Engineer: Which surface does this nanobody cover on its target, an EthD domain-containing protein from an unclassified Azospirillum?

The target sequence is MAIADEVPLSVGPEVTLLYCLRRLQHLSHEQFLAYWSTEHAQLVAEVGPRLGVIRYVQHHGVHMGAAFAMQASRGLAEPFDGIAAISFASWESLEKGNLDQESAAAQARLAADEARFIDHSRSSMIFAHNIRFPGLDVVG

The starting nanobody is DVQLVESGGGLVQPGGSLRLSCAASESTLSDYLMAWYRQGPGEQRELVAVIFTSGSITYADSVKGRFTISRDNAKNMVYLLMSNLRPEDTAVYYCNRGRNGPWGQGTQVTVSS

Predicted starting complex, target first:
């Protein structure tokens, strides 16, 4: 295999918002995941296309006991309950979701619904470009 | 939050020109798109012009060729140069970083027939 074939590939100009979430303290981890994957996901499906969302993935925390064991052993910050990966075709596509009244209303609905299960003060996010390493993909 | 203050409006005859200014309170103006909106009497606010973080610019069809948006990041300013003004351009003009955050007072442009 030529060395050039192992070079990482960018997934074009795509931007992904990685939203690292911690639940409100009165919810169990399971209650958080249930609301997130049902009521909240339905809202995202409803308004996401207007905001330019082209892909939505929820990474549900699993094996939380092991995650807390890693926290203890390595001195890590508290594990997140999950990570939302929300993708846009480009930064400009994301910016277009801020231009009109309907988009602003959609964002307000999402923010209000997040407050029902997400502890914003203990959650965090980044915007990211994706780099794929195709030689490390395992298919089938 | 960034505070945005519009100015430069006034009364002008058809065919005239005005330059609107939008002063930002912070030096992070280049990190955001900047847009001009306008609202005529009894109408909804409509997008007039946008300059994206990439530098790409988009205009509403009704103003293409007559209006020019620009920004000066060193001065934390956004401008809208309006030429060949028409009575239908009469409106309160607002600048914003999209539709998030509170709207300012805007600046009135009146094009007399």

Analyst: It covers a mostly helical stretch mixing charged and hydrophobic side chains. All structures and binding effects here are computed, not measured. Numbering runs sequentially along each chain, without an antibody scheme.

Engineer: In the binder's CDR2, Phe52 rests against target Glu92, Glu95, Lys96 and Leu99, while Ser56 grazes Glu92. Is Phe52Trp with Ser56Tyr beneficial for binding?

Analyst: No, it is predicted to be highly detrimental. No reliable binding pose emerges. Two larger side chains may crowd the helix, though neither can be blamed individually.

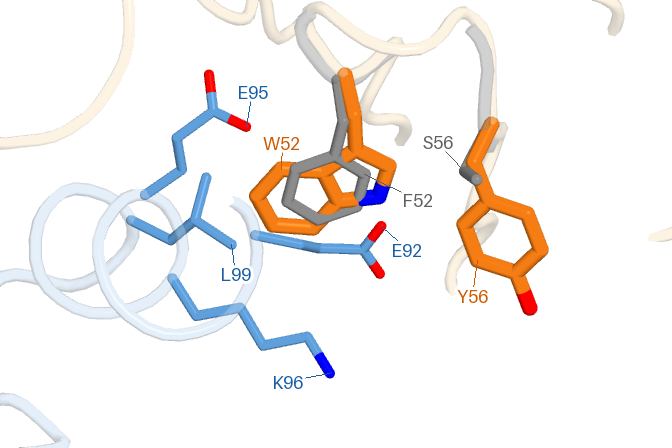
Phe52Trp and Ser56Tyr beside target Glu92, Glu95, Lys96 and Leu99, with old side chains gray, new ones orange and target residues blue. Each close-up shows one of several predicted models, with close polar atoms joined by dashes; some don't hold up in repeat predictions, and the text doesn't count them.

Engineer: Tyr32 in CDR1 just brushes target Glu95. Would Tyr32Phe bind more weakly or more strongly than the parent, the best design so far?

Analyst: More strongly, by prediction, so it becomes the parent. Without its hydroxyl the ring still only brushes Glu95, so the contacts don't explain the gain.

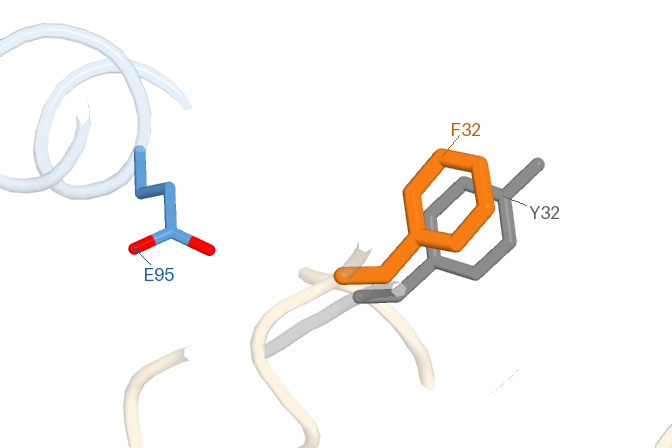
Tyr32Phe beside target Glu95.

Engineer: What is your verdict on Ser56Arg, replacing the serine that grazes target Glu92: help, hindrance or neither?

Analyst: A large predicted hindrance, leaving no dependable pose. Arginine could in principle pair with glutamate, but its bulk may not fit here.

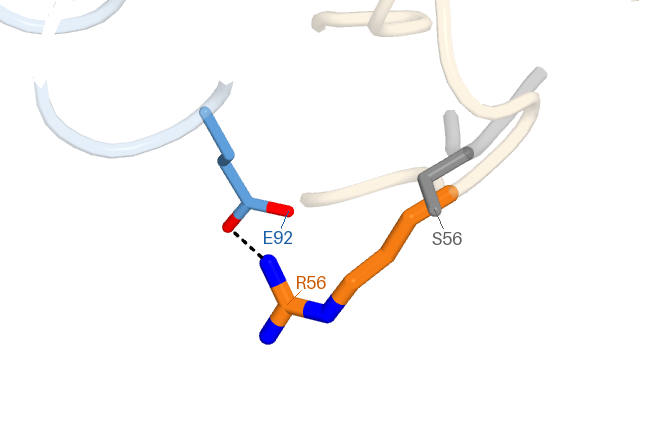
Ser56Arg beside target Glu92.

Engineer: Can Ser56Asn, at that same spot by target Glu92, be regarded as beneficial?

Analyst: No, it is predicted to be inconsequential, and serine stays. Asparagine hydrogen-bonds to Glu92, perhaps gaining only as much as it gives up in bonds to water.

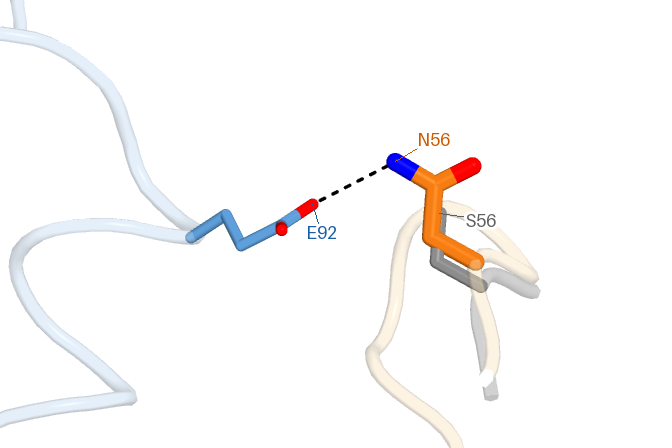
Ser56Asn beside target Glu92.

Engineer: Ala35 in CDR1 lightly contacts target Leu99, and the binder's Phe52 lies along the helix. Would Ala35Arg with Phe52Pro weaken or strengthen binding?

Analyst: Weaken it greatly, the prediction says, with no convincing pose. Proline removes the aromatic ring and may distort the backbone, while arginine brings charge near a hydrophobic residue. Either could be responsible.

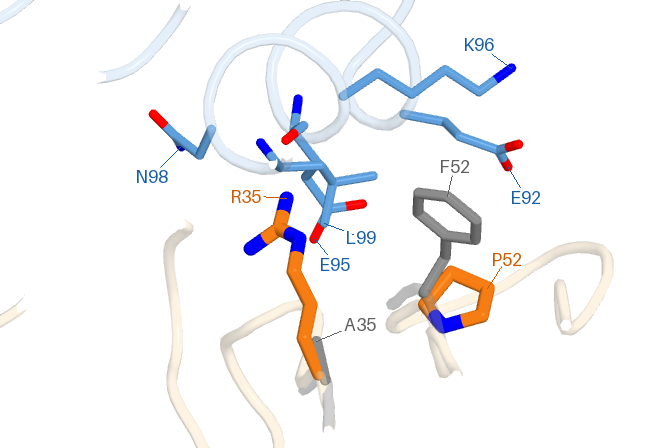
Phe52Pro and Ala35Arg with target Glu92, Glu95, Lys96, Asn98 and Leu99.

Engineer: Phe52Ser and Ser56Lys replace that same ring and the serine near target Glu92. Do they help or hinder?

Analyst: They are expected to hinder severely. The binder cannot be placed reliably. Losing the ring's broad contact is a plausible cause, but so is another long side chain at position 56.

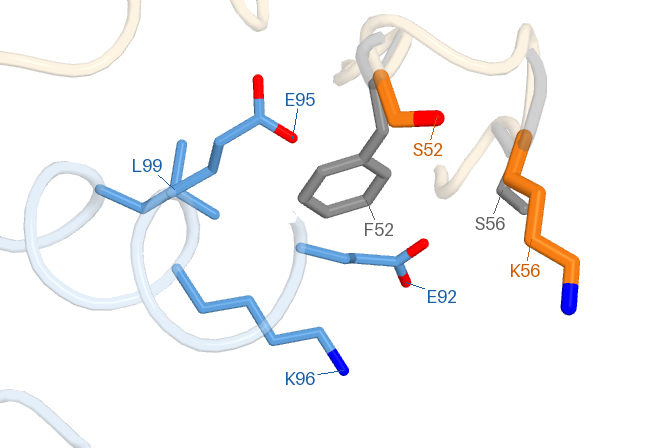
Phe52Ser and Ser56Lys with target Glu92, Glu95, Lys96 and Leu99.

Engineer: Thr28 in CDR1 makes no consistent contact with the target. Is Thr28Ile beneficial?

Analyst: No, predicted binding is about equal, and the parent stands. Isoleucine also stays off the interface. The binder's Arg99 picks up contact with target Ala104, to no evident benefit.

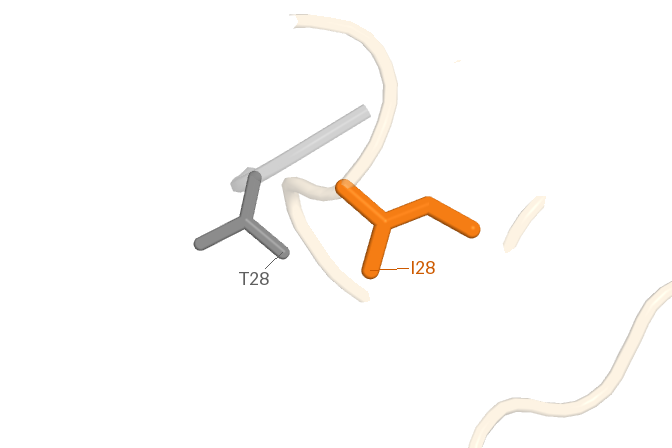
Thr28Ile, with no target residue close enough to draw.

Engineer: In CDR3, Gly98 skims target Asn98, while Asn100 hydrogen-bonds to target Asn98 and Gln107 and leans on Ala104. Would Gly98Arg with Asn100Tyr bind more weakly or more strongly?

Analyst: More weakly, as modelled. Arginine still only skims Asn98, and tyrosine keeps the Ala104 contact without the hydrogen bonds. The binder's framework Tyr37 also loses its bond to the backbone of target Leu99. These polar losses probably contribute.

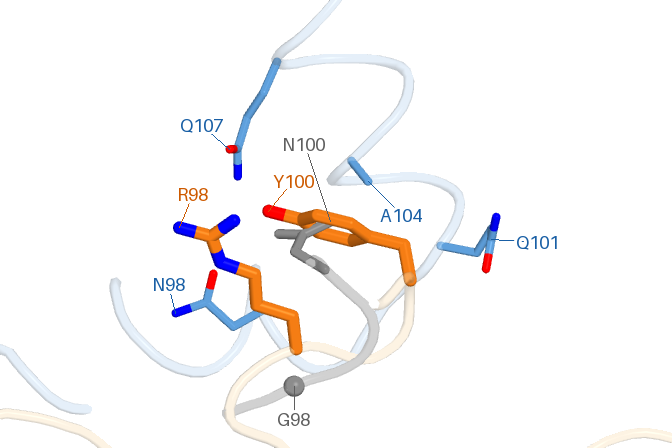
Asn100Tyr and Gly98Arg with target Asn98, Gln101, Ala104 and Gln107.

Engineer: The binder's Arg99 shares a backbone hydrogen bond with target Asn98 and lies against Leu99, Asp100 and Gln101. How do you judge Arg99Asn together with Ser56Arg, near target Glu92?

Analyst: A major predicted hindrance, with no trustworthy pose. Ser56Arg does that alone, so this says little about asparagine at position 99.

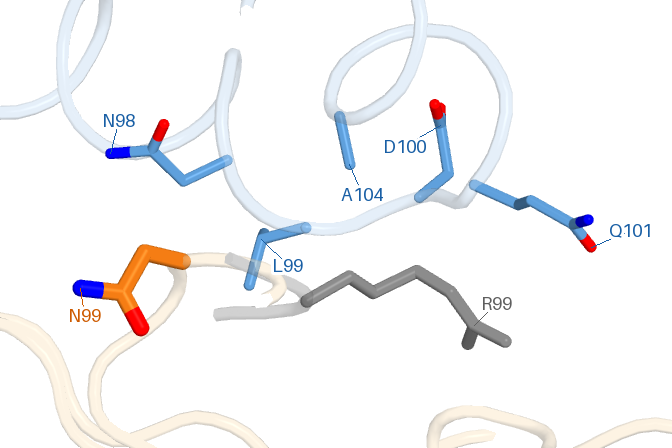
Arg99Asn with target Asn98, Leu99, Asp100, Gln101 and Ala104.

Engineer: Asp31 in CDR1 grazes target Trp91 and Glu95, and Arg97 in CDR3 grazes target Asn98. Is Asp31Gly with Arg97Ile beneficial?

Analyst: No, it is computed to be very detrimental, and no clear pose remains. Such slight contacts don't account for that. One or both original residues may support the shape of the loops.

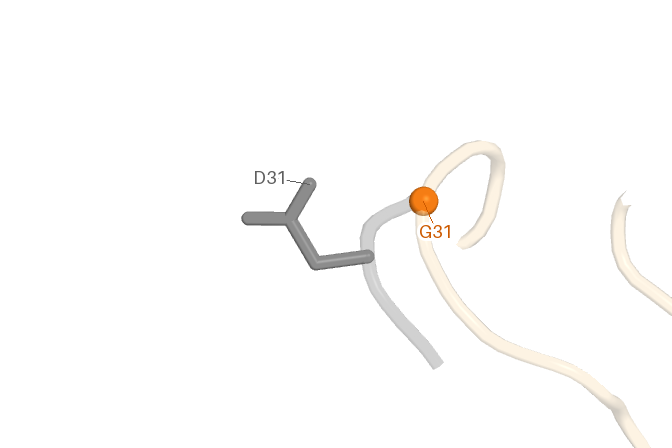
Asp31Gly, with no target residue near enough to show.

Engineer: Leu33 in CDR1 sits against target Glu95 and Leu99, and its backbone hydrogen-bonds to Glu95. Thr58 in CDR2 has no lasting contact. Would Leu33Ala with Thr58Asp weaken or strengthen binding?

Analyst: Strengthen it, by prediction, and both edits carry forward. Alanine keeps the Glu95 interactions but leaves Leu99, while aspartate just reaches target Lys96. The binder's Thr53 and Asn100 lose packing against target Trp91 and Ala104, respectively. Charge attraction or reduced crowding might explain the gain, but the edits can't be separated.

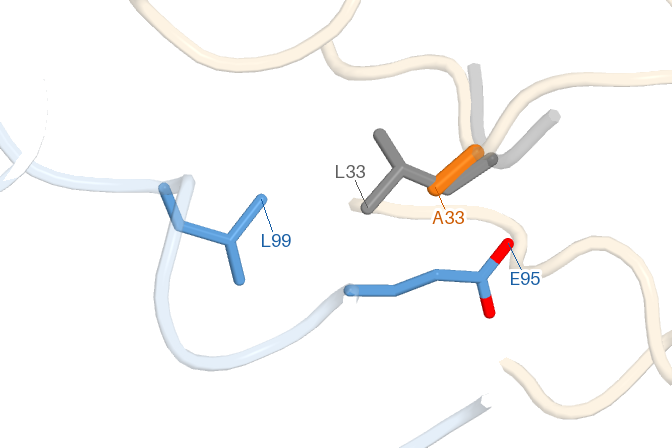
Leu33Ala beside target Glu95 and Leu99.

Engineer: The binder's Arg99 now bonds to the backbones of target Asn98 and Leu99 and lies against Leu99, Asp100, Gln101 and Ala104. Is Arg99Tyr a help, a hindrance or neither?

Analyst: A predicted help, and this variant becomes the parent. Tyrosine retains the Asn98 bond and covers Leu99, Asp100 and Gln101, giving up the other contacts. The binder's Thr53 regains target Trp91. A rigid ring may cover this patch at less cost than flexible arginine.

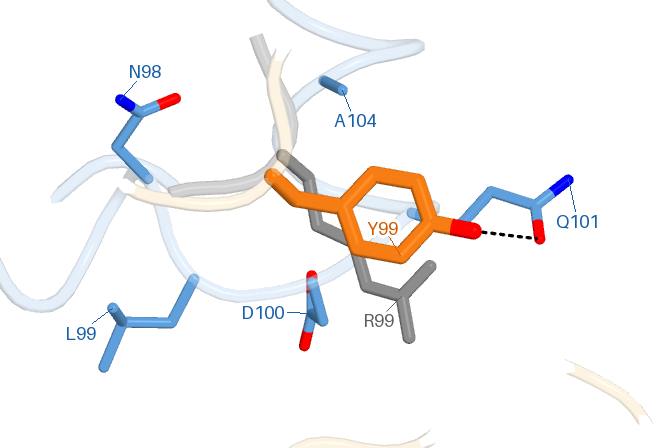
Arg99Tyr with target Asn98, Leu99, Asp100, Gln101 and Ala104.

Engineer: Is Tyr99Val beneficial, replacing that ring over target Leu99, Asp100 and Gln101?

Analyst: No, it is predicted to be detrimental. Valine keeps the backbone bond but trades Gln101 for Ala104, and the binder's Asn100 gains a hydrogen bond to target Asn98. The short, branched side chain probably covers this surface less well.

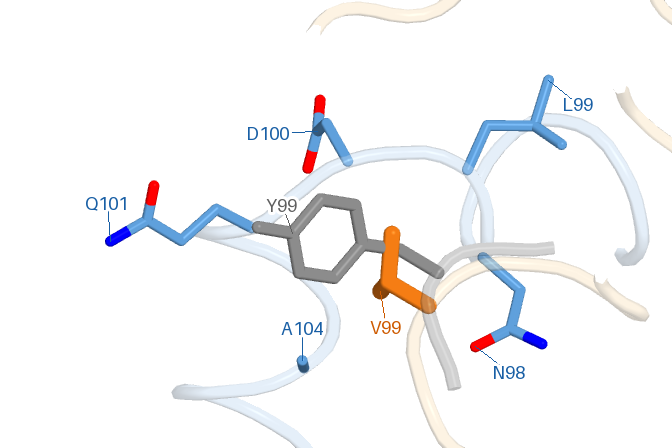
Tyr99Val with target Asn98, Leu99, Asp100, Gln101 and Ala104.

Engineer: Thr53 in CDR2 nestles against target Trp91 and Glu95, bonding to Glu95 through both backbone and side chain. Would Thr53Tyr bind more weakly or more strongly?

Analyst: More weakly, as modelled. Of those contacts, only the backbone bond survives. The binder's Ser54 also loses its bond to target Glu92, and Tyr99 its packing against target Leu99. Tyrosine seems too long to put its hydroxyl where threonine does.

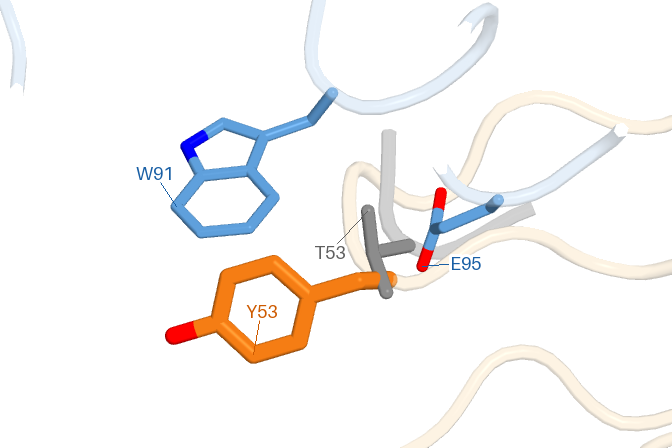
Thr53Tyr beside target Trp91 and Glu95.

Engineer: The parent's Ser54 hydrogen-bonds to target Glu92. What is your verdict on Ser54His?

Analyst: A large hindrance to predicted binding. The bond disappears, and histidine merely brushes target Trp91. This position probably suits a small hydrogen-bond donor.

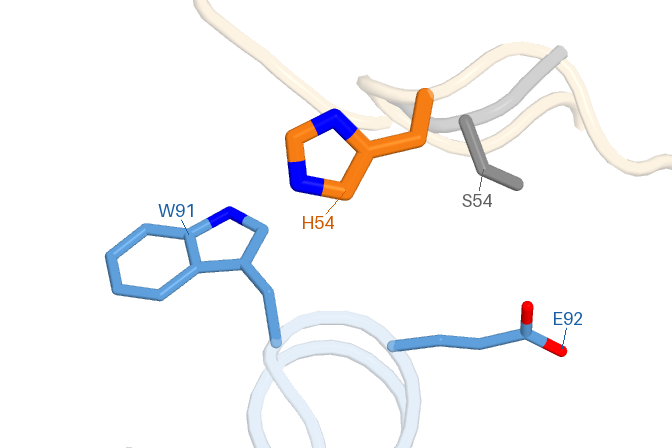
Ser54His beside target Trp91 and Glu92.

Engineer: The binder's Arg97 skims target Asn98, while Tyr99 bonds to that residue's backbone and covers Leu99 through Gln101. Is Arg97Phe with Tyr99Leu beneficial?

Analyst: No, it is predicted to be strongly detrimental. Phenylalanine makes no stable contact, and leucine only rests against Asn98, without the backbone bond. CDR3 may have shifted because of either edit.

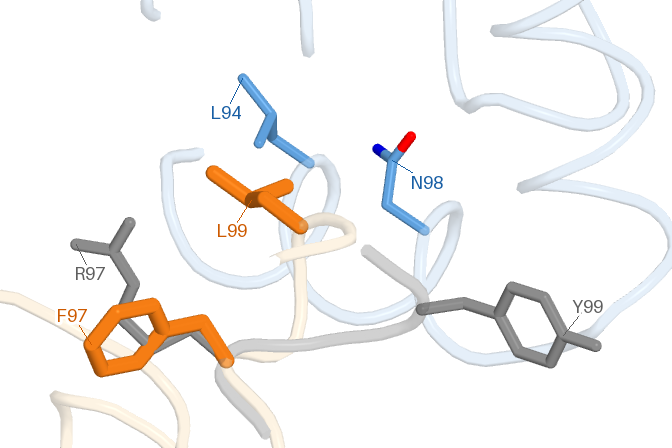
Tyr99Leu and Arg97Phe with target Leu94 and Asn98.

Engineer: Which design comes out best overall?

Analyst: The one carrying Tyr32Phe, Leu33Ala, Thr58Asp and Arg99Tyr. Its predicted binding is far better than the starting design's, with moderate confidence in the interface.

Its sequence is DVQLVESGGGLVQPGGSLRLSCAASESTLSDFAMAWYRQGPGEQRELVAVIFTSGSIDYADSVKGRFTISRDNAKNMVYLLMSNLRPEDTAVYYCNRGYNGPWGQGTQVTVSS

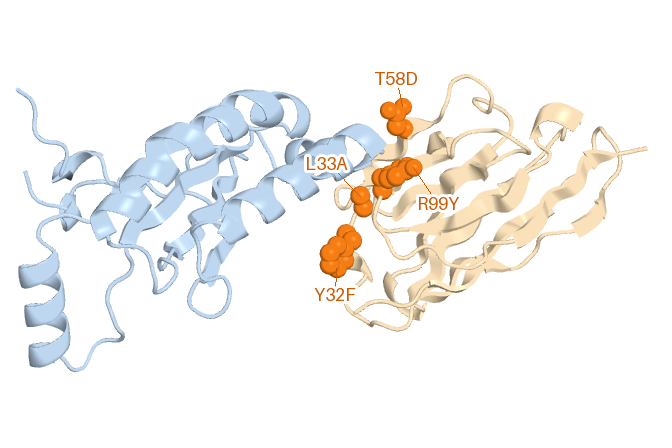
The final complex, with the target pale blue, the binder pale orange and side chains that differ from the start as orange spheres.

Engineer: So what does this target want from a binder?

Analyst: The predictions favor a hydrophobic cradle for target Leu99, formed by the binder's Tyr37, Leu47, Val50, Phe52 and Tyr99, with Tyr37 also bonding to its backbone. At position 99, they prefer tyrosine to arginine or valine, with the backbone bond to target Asn98 intact.

For target Glu92 and Glu95, they favor small hydrogen-bond donors, the binder's Thr53, Ser54 and Ser56, along with the backbone of Ala33. Phenylalanine is preferred to tyrosine at position 32, while Ala33 and Asp58 are supported only as a pair.

They argue against bulky side chains at binder positions 53, 54 and 56. Replacing Phe52, Arg97 or Asn100 also looks risky, though that evidence comes only from combined edits.